The target was a Schlafen AlbA-2 domain-containing protein from Coriobacteriia: MEDEHTEHKRSTSELCEGMESVASTLNKPDHGTLYFGVRPSDGEVTGQDVSEKTLRDVSQAFTNRIEPRVYPTIDRLVTEDGKAFIRASFSGDERPYACDGRYRIRSADEDLPMSAAVLEQMPAFSKAR

The starting binder was a nanobody: QVQLVESGGGLVQAGGSLRLSCAASGRTLSGYIIGWFRQAPGKEREFVAAIFWSVRVKYYADSVKGRFTISRDNAKNTVYLQMNSLKPEDTAVYYCAAGPGPEVDPSRPEEYAYWGQGTQVTVSS

Folding the sequences together gives this model.
Amino acid sequence: MEDEHTEHKRSTSELCEGMESVASTLNKPDHGTLYFGVRPSDGEVTGQDVSEKTLRDVSQAFTNRIEPRVYPTIDRLVTEDGKAFIRASFSGDERPYACDGRYRIRSADEDLPMSAAVLEQMPAFSKAR
Amino acid sequence: QVQLVESGGGLVQAGGSLRLSCAASGRTLSGYIIGWFRQAPGKEREFVAAIFWSVRVKYYADSVKGRFTISRDNAKNTVYLQMNSLKPEDTAVYYCAAGPGPEVDPSRPEEYAYWGQGTQVTVSS
């Protein structure tokens, strides 16, 4: 199941939503794992096509959408019955993180808009960014 | 960074059951695969079962399929191995291991970065 550290997406068709969850998770708790090819409701691997291009697209989404920059570990994994899925592991200590210029924060397994009060408390935000 | 402590081993008669526990501490196990291996005297360490921490993926060695069940309790940061229908050839020291590698082959001990100290399981005939 999803939790404060883990997000499941059915496929990389949800790459943008995945990046929102990455930024939210970096803001709290500050590290996590994002999976593609996994059913969100129960964590079952349903699989997707995973090519070198697929992995590059995920890597580029981190680079292009997340600010400050974070460098994930991105792995192609395969179940015993041959279903491929993707695991992206990430961490960071330069809060606040934005996805496409917007700030969100993780609460349980949800990504919520970050209030101005919470945003002002973030270390890097108060340094006159 | 990850510490693993096994418990639940002991002496049991053939046909009996035991449940092993692997309690993890240190960093979160999100993204990790957790495995059980065993080593009988004079033999190489062999794969038993593995489970992903955050997705529903499990692996079993052929020799234990249908008899052993791996599971996890994320709230307790613990992985379990339920061993049923035990045979004398199951006698071994059982080790818990964790591996975050990019292409983890669950059956290869070299893919696991962290290991517990082991717990003895002895199955008498």

Residues are numbered sequentially along each chain, not by an antibody scheme. The site spanned target strands bearing H8, T33, Y35, L77, F85 and R87, and adjoining loops. The binder's CDR1 lay against target H5, T33 and R87, while CDR2 covered a largely hydrophobic patch formed by Y35, V38, V45, L77 and F85. All structures and effects on binding were computed, not measured. Each round altered the best design so far, the incumbent, and only replacements that bettered it were carried forward.

Round 1 tried S to W at position 54, where serine rested against target Y35 and its backbone hydrogen-bonded to H8. The replacement was predicted to impair binding severely. The variant could not be placed reliably on the target, perhaps because the indole had too little room.

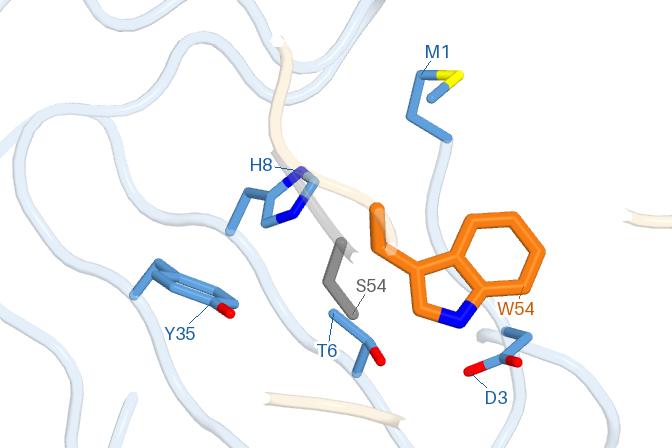
S to W at position 54, with the old side chain in gray, the new in orange, and target M1, D3, T6, H8 and Y35 in blue. Each close-up shows one of several predicted models, with close polar atoms joined by dashes; the text counts only contacts that most of the models share.

Round 2 made G to N at position 31, whose backbone hydrogen-bonded to target R87. Predicted binding was essentially unchanged. Asparagine kept that bond and leaned on target T33, a contact that apparently added little.

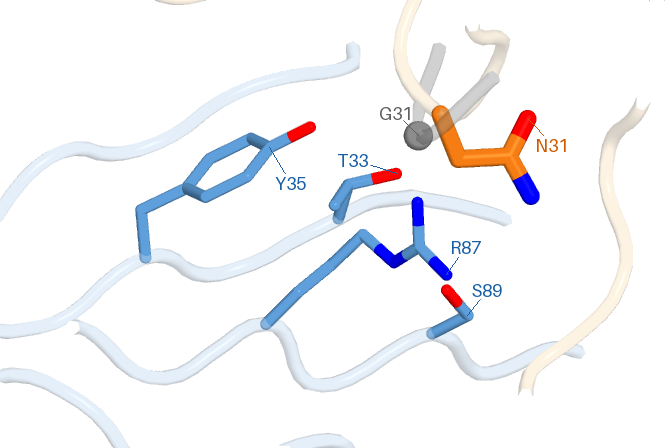
G to N at position 31, near target T33, Y35 and R87.

Round 3 combined K to T at position 58 with V to G at position 104. The lysine grazed target E80, and the valine, in CDR3, had no lasting contact. The pair was expected to help and entered the incumbent. T58 still only brushed target E80, and G104 just reached target L77. Such faint contacts did not explain the gain, and neither replacement could be credited alone.

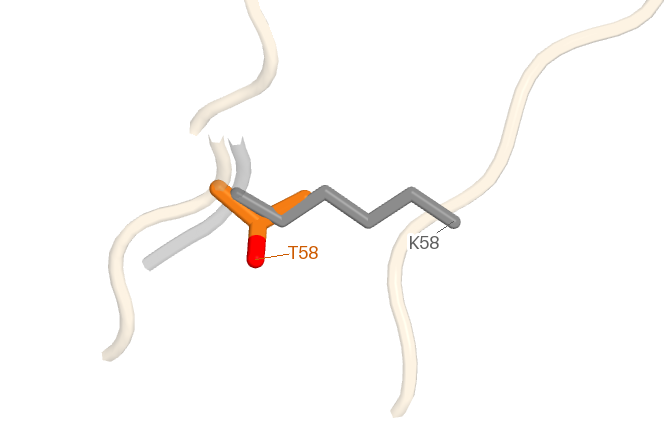
K to T at position 58, with no target residue near enough to draw.

Round 4 tested R to Y at position 56. Arginine lay along target D42, G43 and E44, with a backbone-to-backbone hydrogen bond to G43 and a salt bridge to E44. The change was predicted to destabilize the complex. Tyrosine retained the backbone bond and the D42 contact but lost the salt bridge, suggesting that this acidic loop preferred a positive partner.

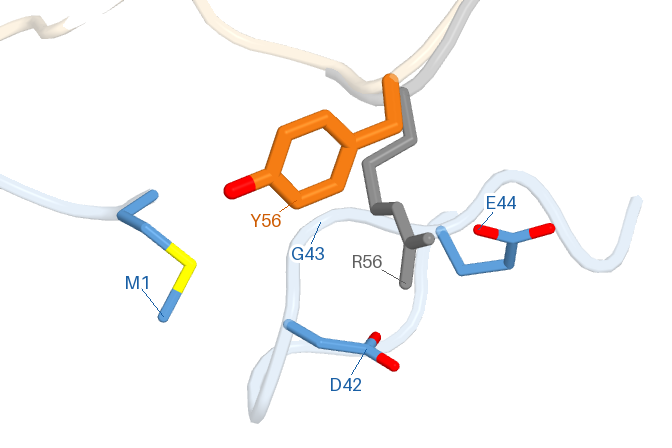
R to Y at position 56, beside target D42, G43 and E44.

In round 5 came V to P at position 57, which sat against target V45, T79 and F85. The predicted effect was neutral. Proline met the same residues, so one compact nonpolar side chain seemed to stand in for another.

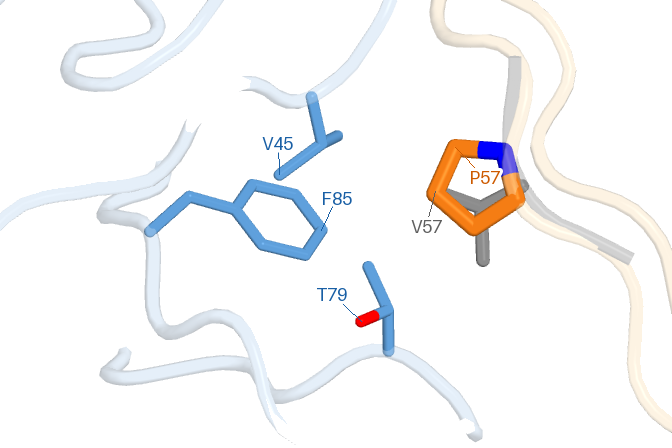
V to P at position 57, with target V45, T79 and F85.

Round 6 tried G to S at position 31, where the incumbent's glycine only skimmed target T33, Y35 and R87. It was expected neither to help nor to hurt. Serine contacted T33 and bonded to R87 through its backbone. Binder S30 gained a backbone hydrogen bond to target Y35 and lost a bond to T6, possibly an even trade.

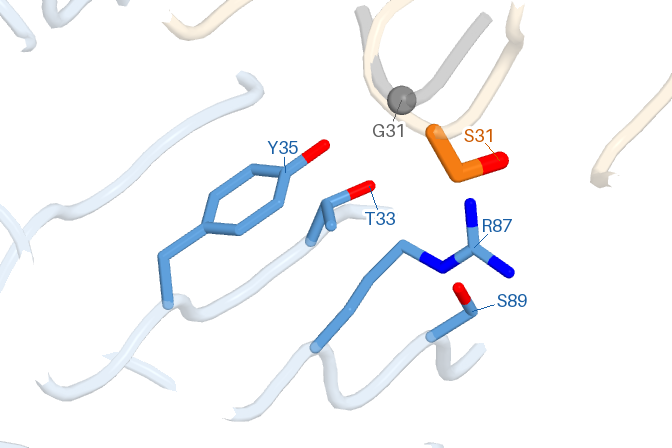
G to S at position 31, near target T33, Y35 and R87.

Round 7 made Y to N at position 59. Tyrosine hydrogen-bonded to the backbone of target V78 and lay against E80. Predicted binding held level. Asparagine barely reached E80, binder F52 lost its packing against target L77, and binder E103 came near the like-charged target D75. The contacts did not explain why this cost so little.

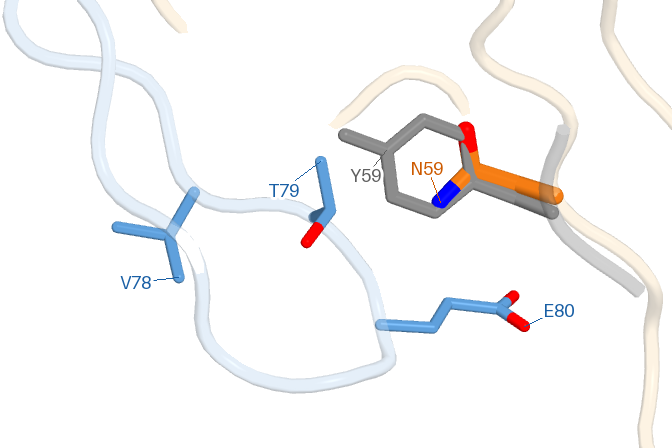
Y to N at position 59, beside target V78, T79 and E80.

Round 8 introduced G to A at position 31, again replacing the glycine that skimmed target T33, Y35 and R87. No real change in stability was predicted. Alanine's backbone bonded to R87 while that of binder G101 ceased to, and binder S30 exchanged its bond to target T6 for one to Y35. The bonds seemed merely redistributed.

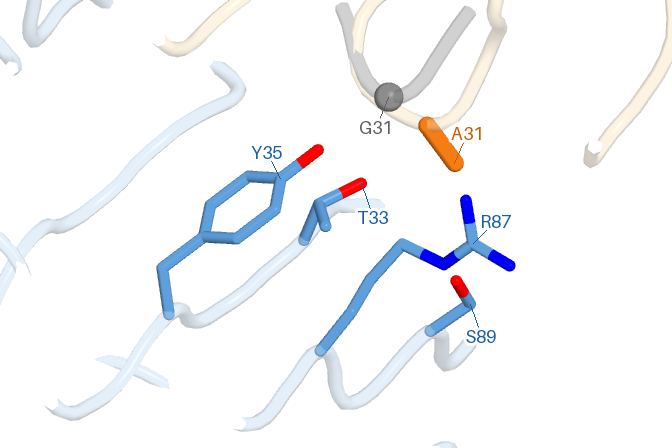
G to A at position 31, near target T33, Y35 and R87.

Round 9 tested P to S at position 102, a CDR3 residue in glancing contact with target D75 and R87. This was predicted to improve binding, and the variant became the incumbent. Serine touched the same residues just as lightly, so the contacts offered no explanation. Removing proline's ring may have let the loop settle more comfortably.

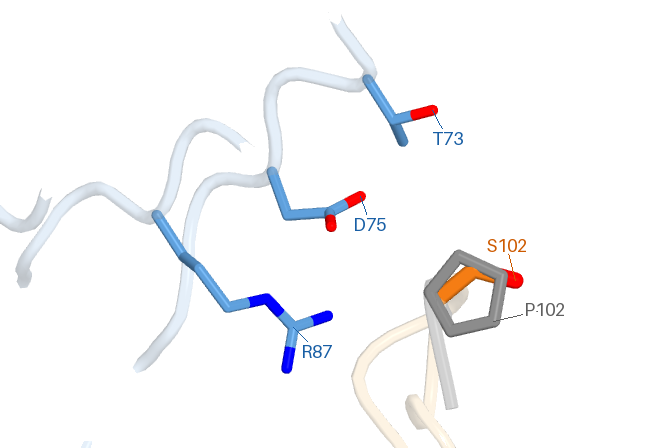
P to S at position 102, with target T73, D75 and R87.

Round 10 made S to A at position 54, whose backbone now hydrogen-bonded to target M1 and H8. The complex was predicted to be about as stable as before. Alanine lost the M1 bond, kept the H8 bond and rested on target Y35. The serine hydroxyl therefore appeared dispensable.

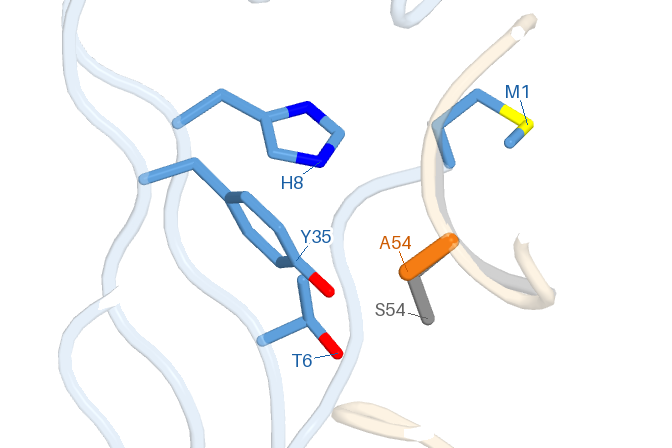
S to A at position 54, among target M1, T6, H8 and Y35.

Round 11 tried P to L at position 100, where the CDR3 backbone bonded to target R87. Little difference in binding was expected. Leucine preserved the bond and added no contact of its own, although others shifted elsewhere. The main chain probably mattered more here than the side chain.

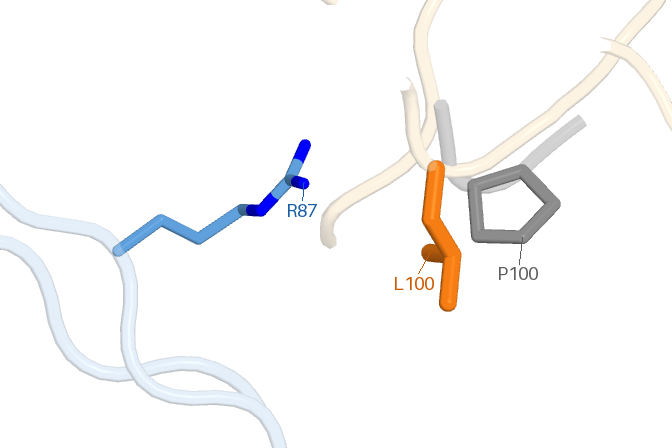
P to L at position 100, beside target R87.

In round 12 the replacement was S to Y at position 54, the serine with backbone bonds to target M1 and H8. It was expected to hurt. Tyrosine kept the H8 bond, lost the one to M1, pressed against target D3 and T6, and hydrogen-bonded to D3. Taken with alanine and tryptophan, this suggested that bulk here cost more than new contacts repaid.

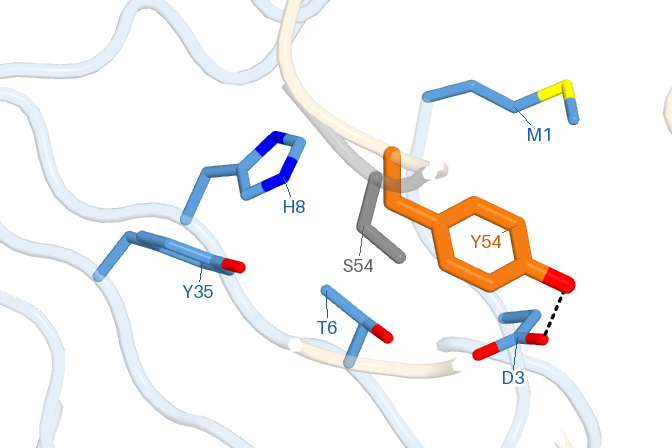
S to Y at position 54, among target D3, T6, H8 and Y35.

Round 13 tested F to E at position 52, where the ring leaned on target L77. The complex was predicted to be greatly destabilized. No dependable binding arrangement emerged, plausibly because a carboxylate would have to shed water beside a nonpolar surface.

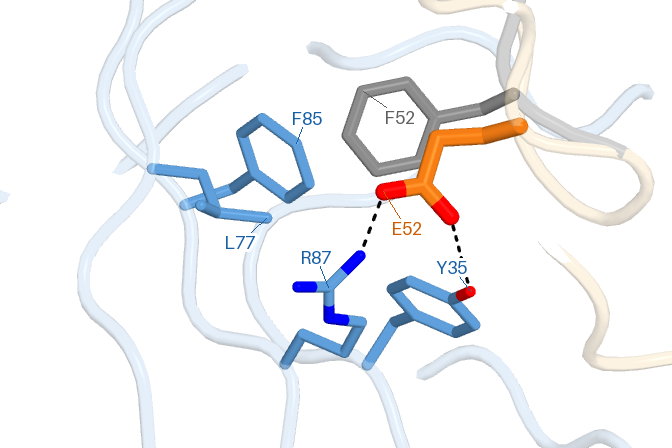
F to E at position 52, with target Y35, L77, F85 and R87.

Round 14 made V to N at position 55, which nestled among target Y35, V38 and F85. This was expected to hurt badly. The variant had no trustworthy placement from which to read contacts. Since the two side chains are similar in size, the likely problem was a polar amide in hydrophobic surroundings.

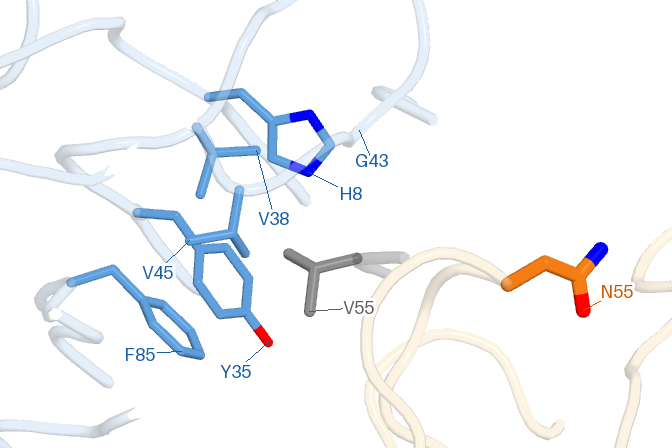
V to N at position 55, laid onto the earlier design's pose, with target Y35, V38, V45 and F85.

Round 15 tried F to H at position 52, again replacing the ring against target L77. The replacement was predicted to stabilize the complex and joined the incumbent. Histidine made only light contact with target L77, F85 and R87. Elsewhere, binder T28 and S54 gained packing against target H31 and Y35, respectively, and binder S30 bonded to target T33, while binder G101 lost its bond to R87. A smaller, mostly uncharged ring may have let the loops seat better without glutamate's penalty, though similar shifts had occurred in rounds that brought no gain.

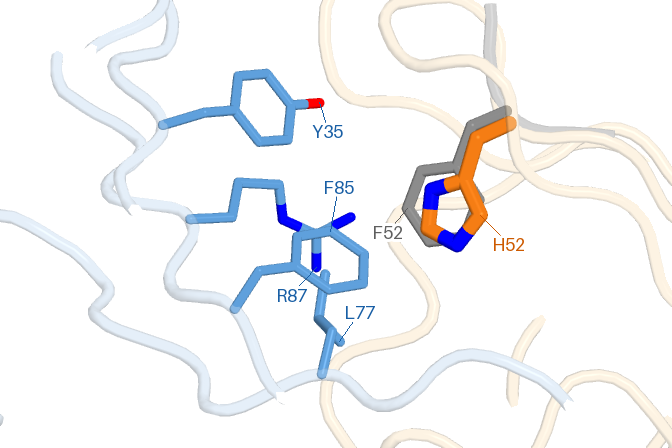
F to H at position 52, with target Y35, L77, F85 and R87.

Round 16 introduced G to P at position 31, whose backbone bonded to target R87. Binding was predicted to be sharply impaired. That bond survived, but binder T28 lost its packing against target H5, and binder S30 lost its hydrogen bond to the H5 backbone. Because asparagine, serine and alanine had been tolerated, proline's restricted backbone probably distorted CDR1.

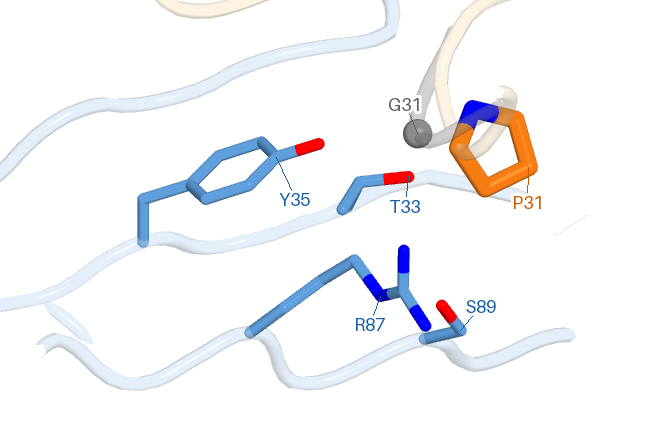
G to P at position 31, near target T33, Y35 and R87.

Round 17 tested R to K at position 56, where arginine lay against target G43 and E44 and shared a backbone hydrogen bond with G43. Predicted binding stayed much the same. Lysine kept these contacts and also reached target D42, consistent with either long, positive side chain suiting the acidic loop.

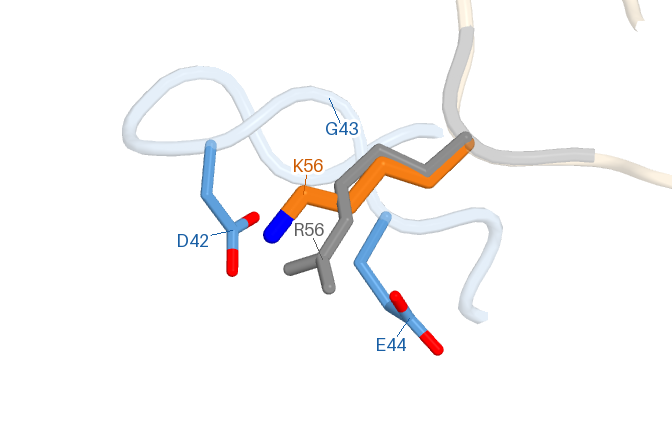
R to K at position 56, beside target D42, G43 and E44.

The best design overall was the incumbent from round 15: QVQLVESGGGLVQAGGSLRLSCAASGRTLSGYIIGWFRQAPGKEREFVAAIHWSVRVTYYADSVKGRFTISRDNAKNTVYLQMNSLKPEDTAVYYCAAGPGSEGDPSRPEEYAYWGQGTQVTVSS

It carried F to H at position 52, K to T at position 58, P to S at position 102 and V to G at position 104. Together these were predicted to improve binding greatly over the start, with moderate confidence in the modelled interface. None of the new residues was itself a principal contact.

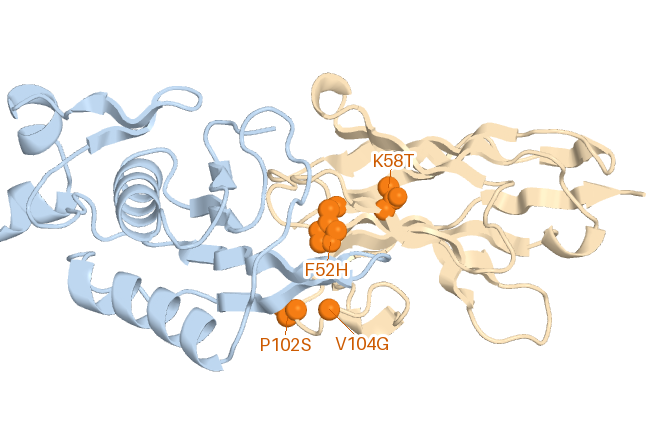
The final complex, with the target in pale blue, the binder in pale orange and the side chains that differ from the start as orange spheres.

For this target, the predictions favored an interface centered on the binder's CDR2. Compact nonpolar residues, valine at 55 and valine or proline at 57, suited the patch around target Y35, V38, V45 and F85. Arginine or lysine at 56 suited the acidic loop, serine or alanine at 54 fitted beside target H8, and histidine was preferred at 52. Binder Y59 and the backbone of Y60 met the target's V78 to E80 segment, although asparagine served about as well at 59. In CDR1, T28 and S30 engaged target H5 and its surroundings, while binder positions 31 and 100 held target R87 through their backbones and tolerated other side chains. The predictions disfavored large aromatics at 54, a polar amide at 55, glutamate at 52, tyrosine in place of the positive charge at 56, and proline at 31.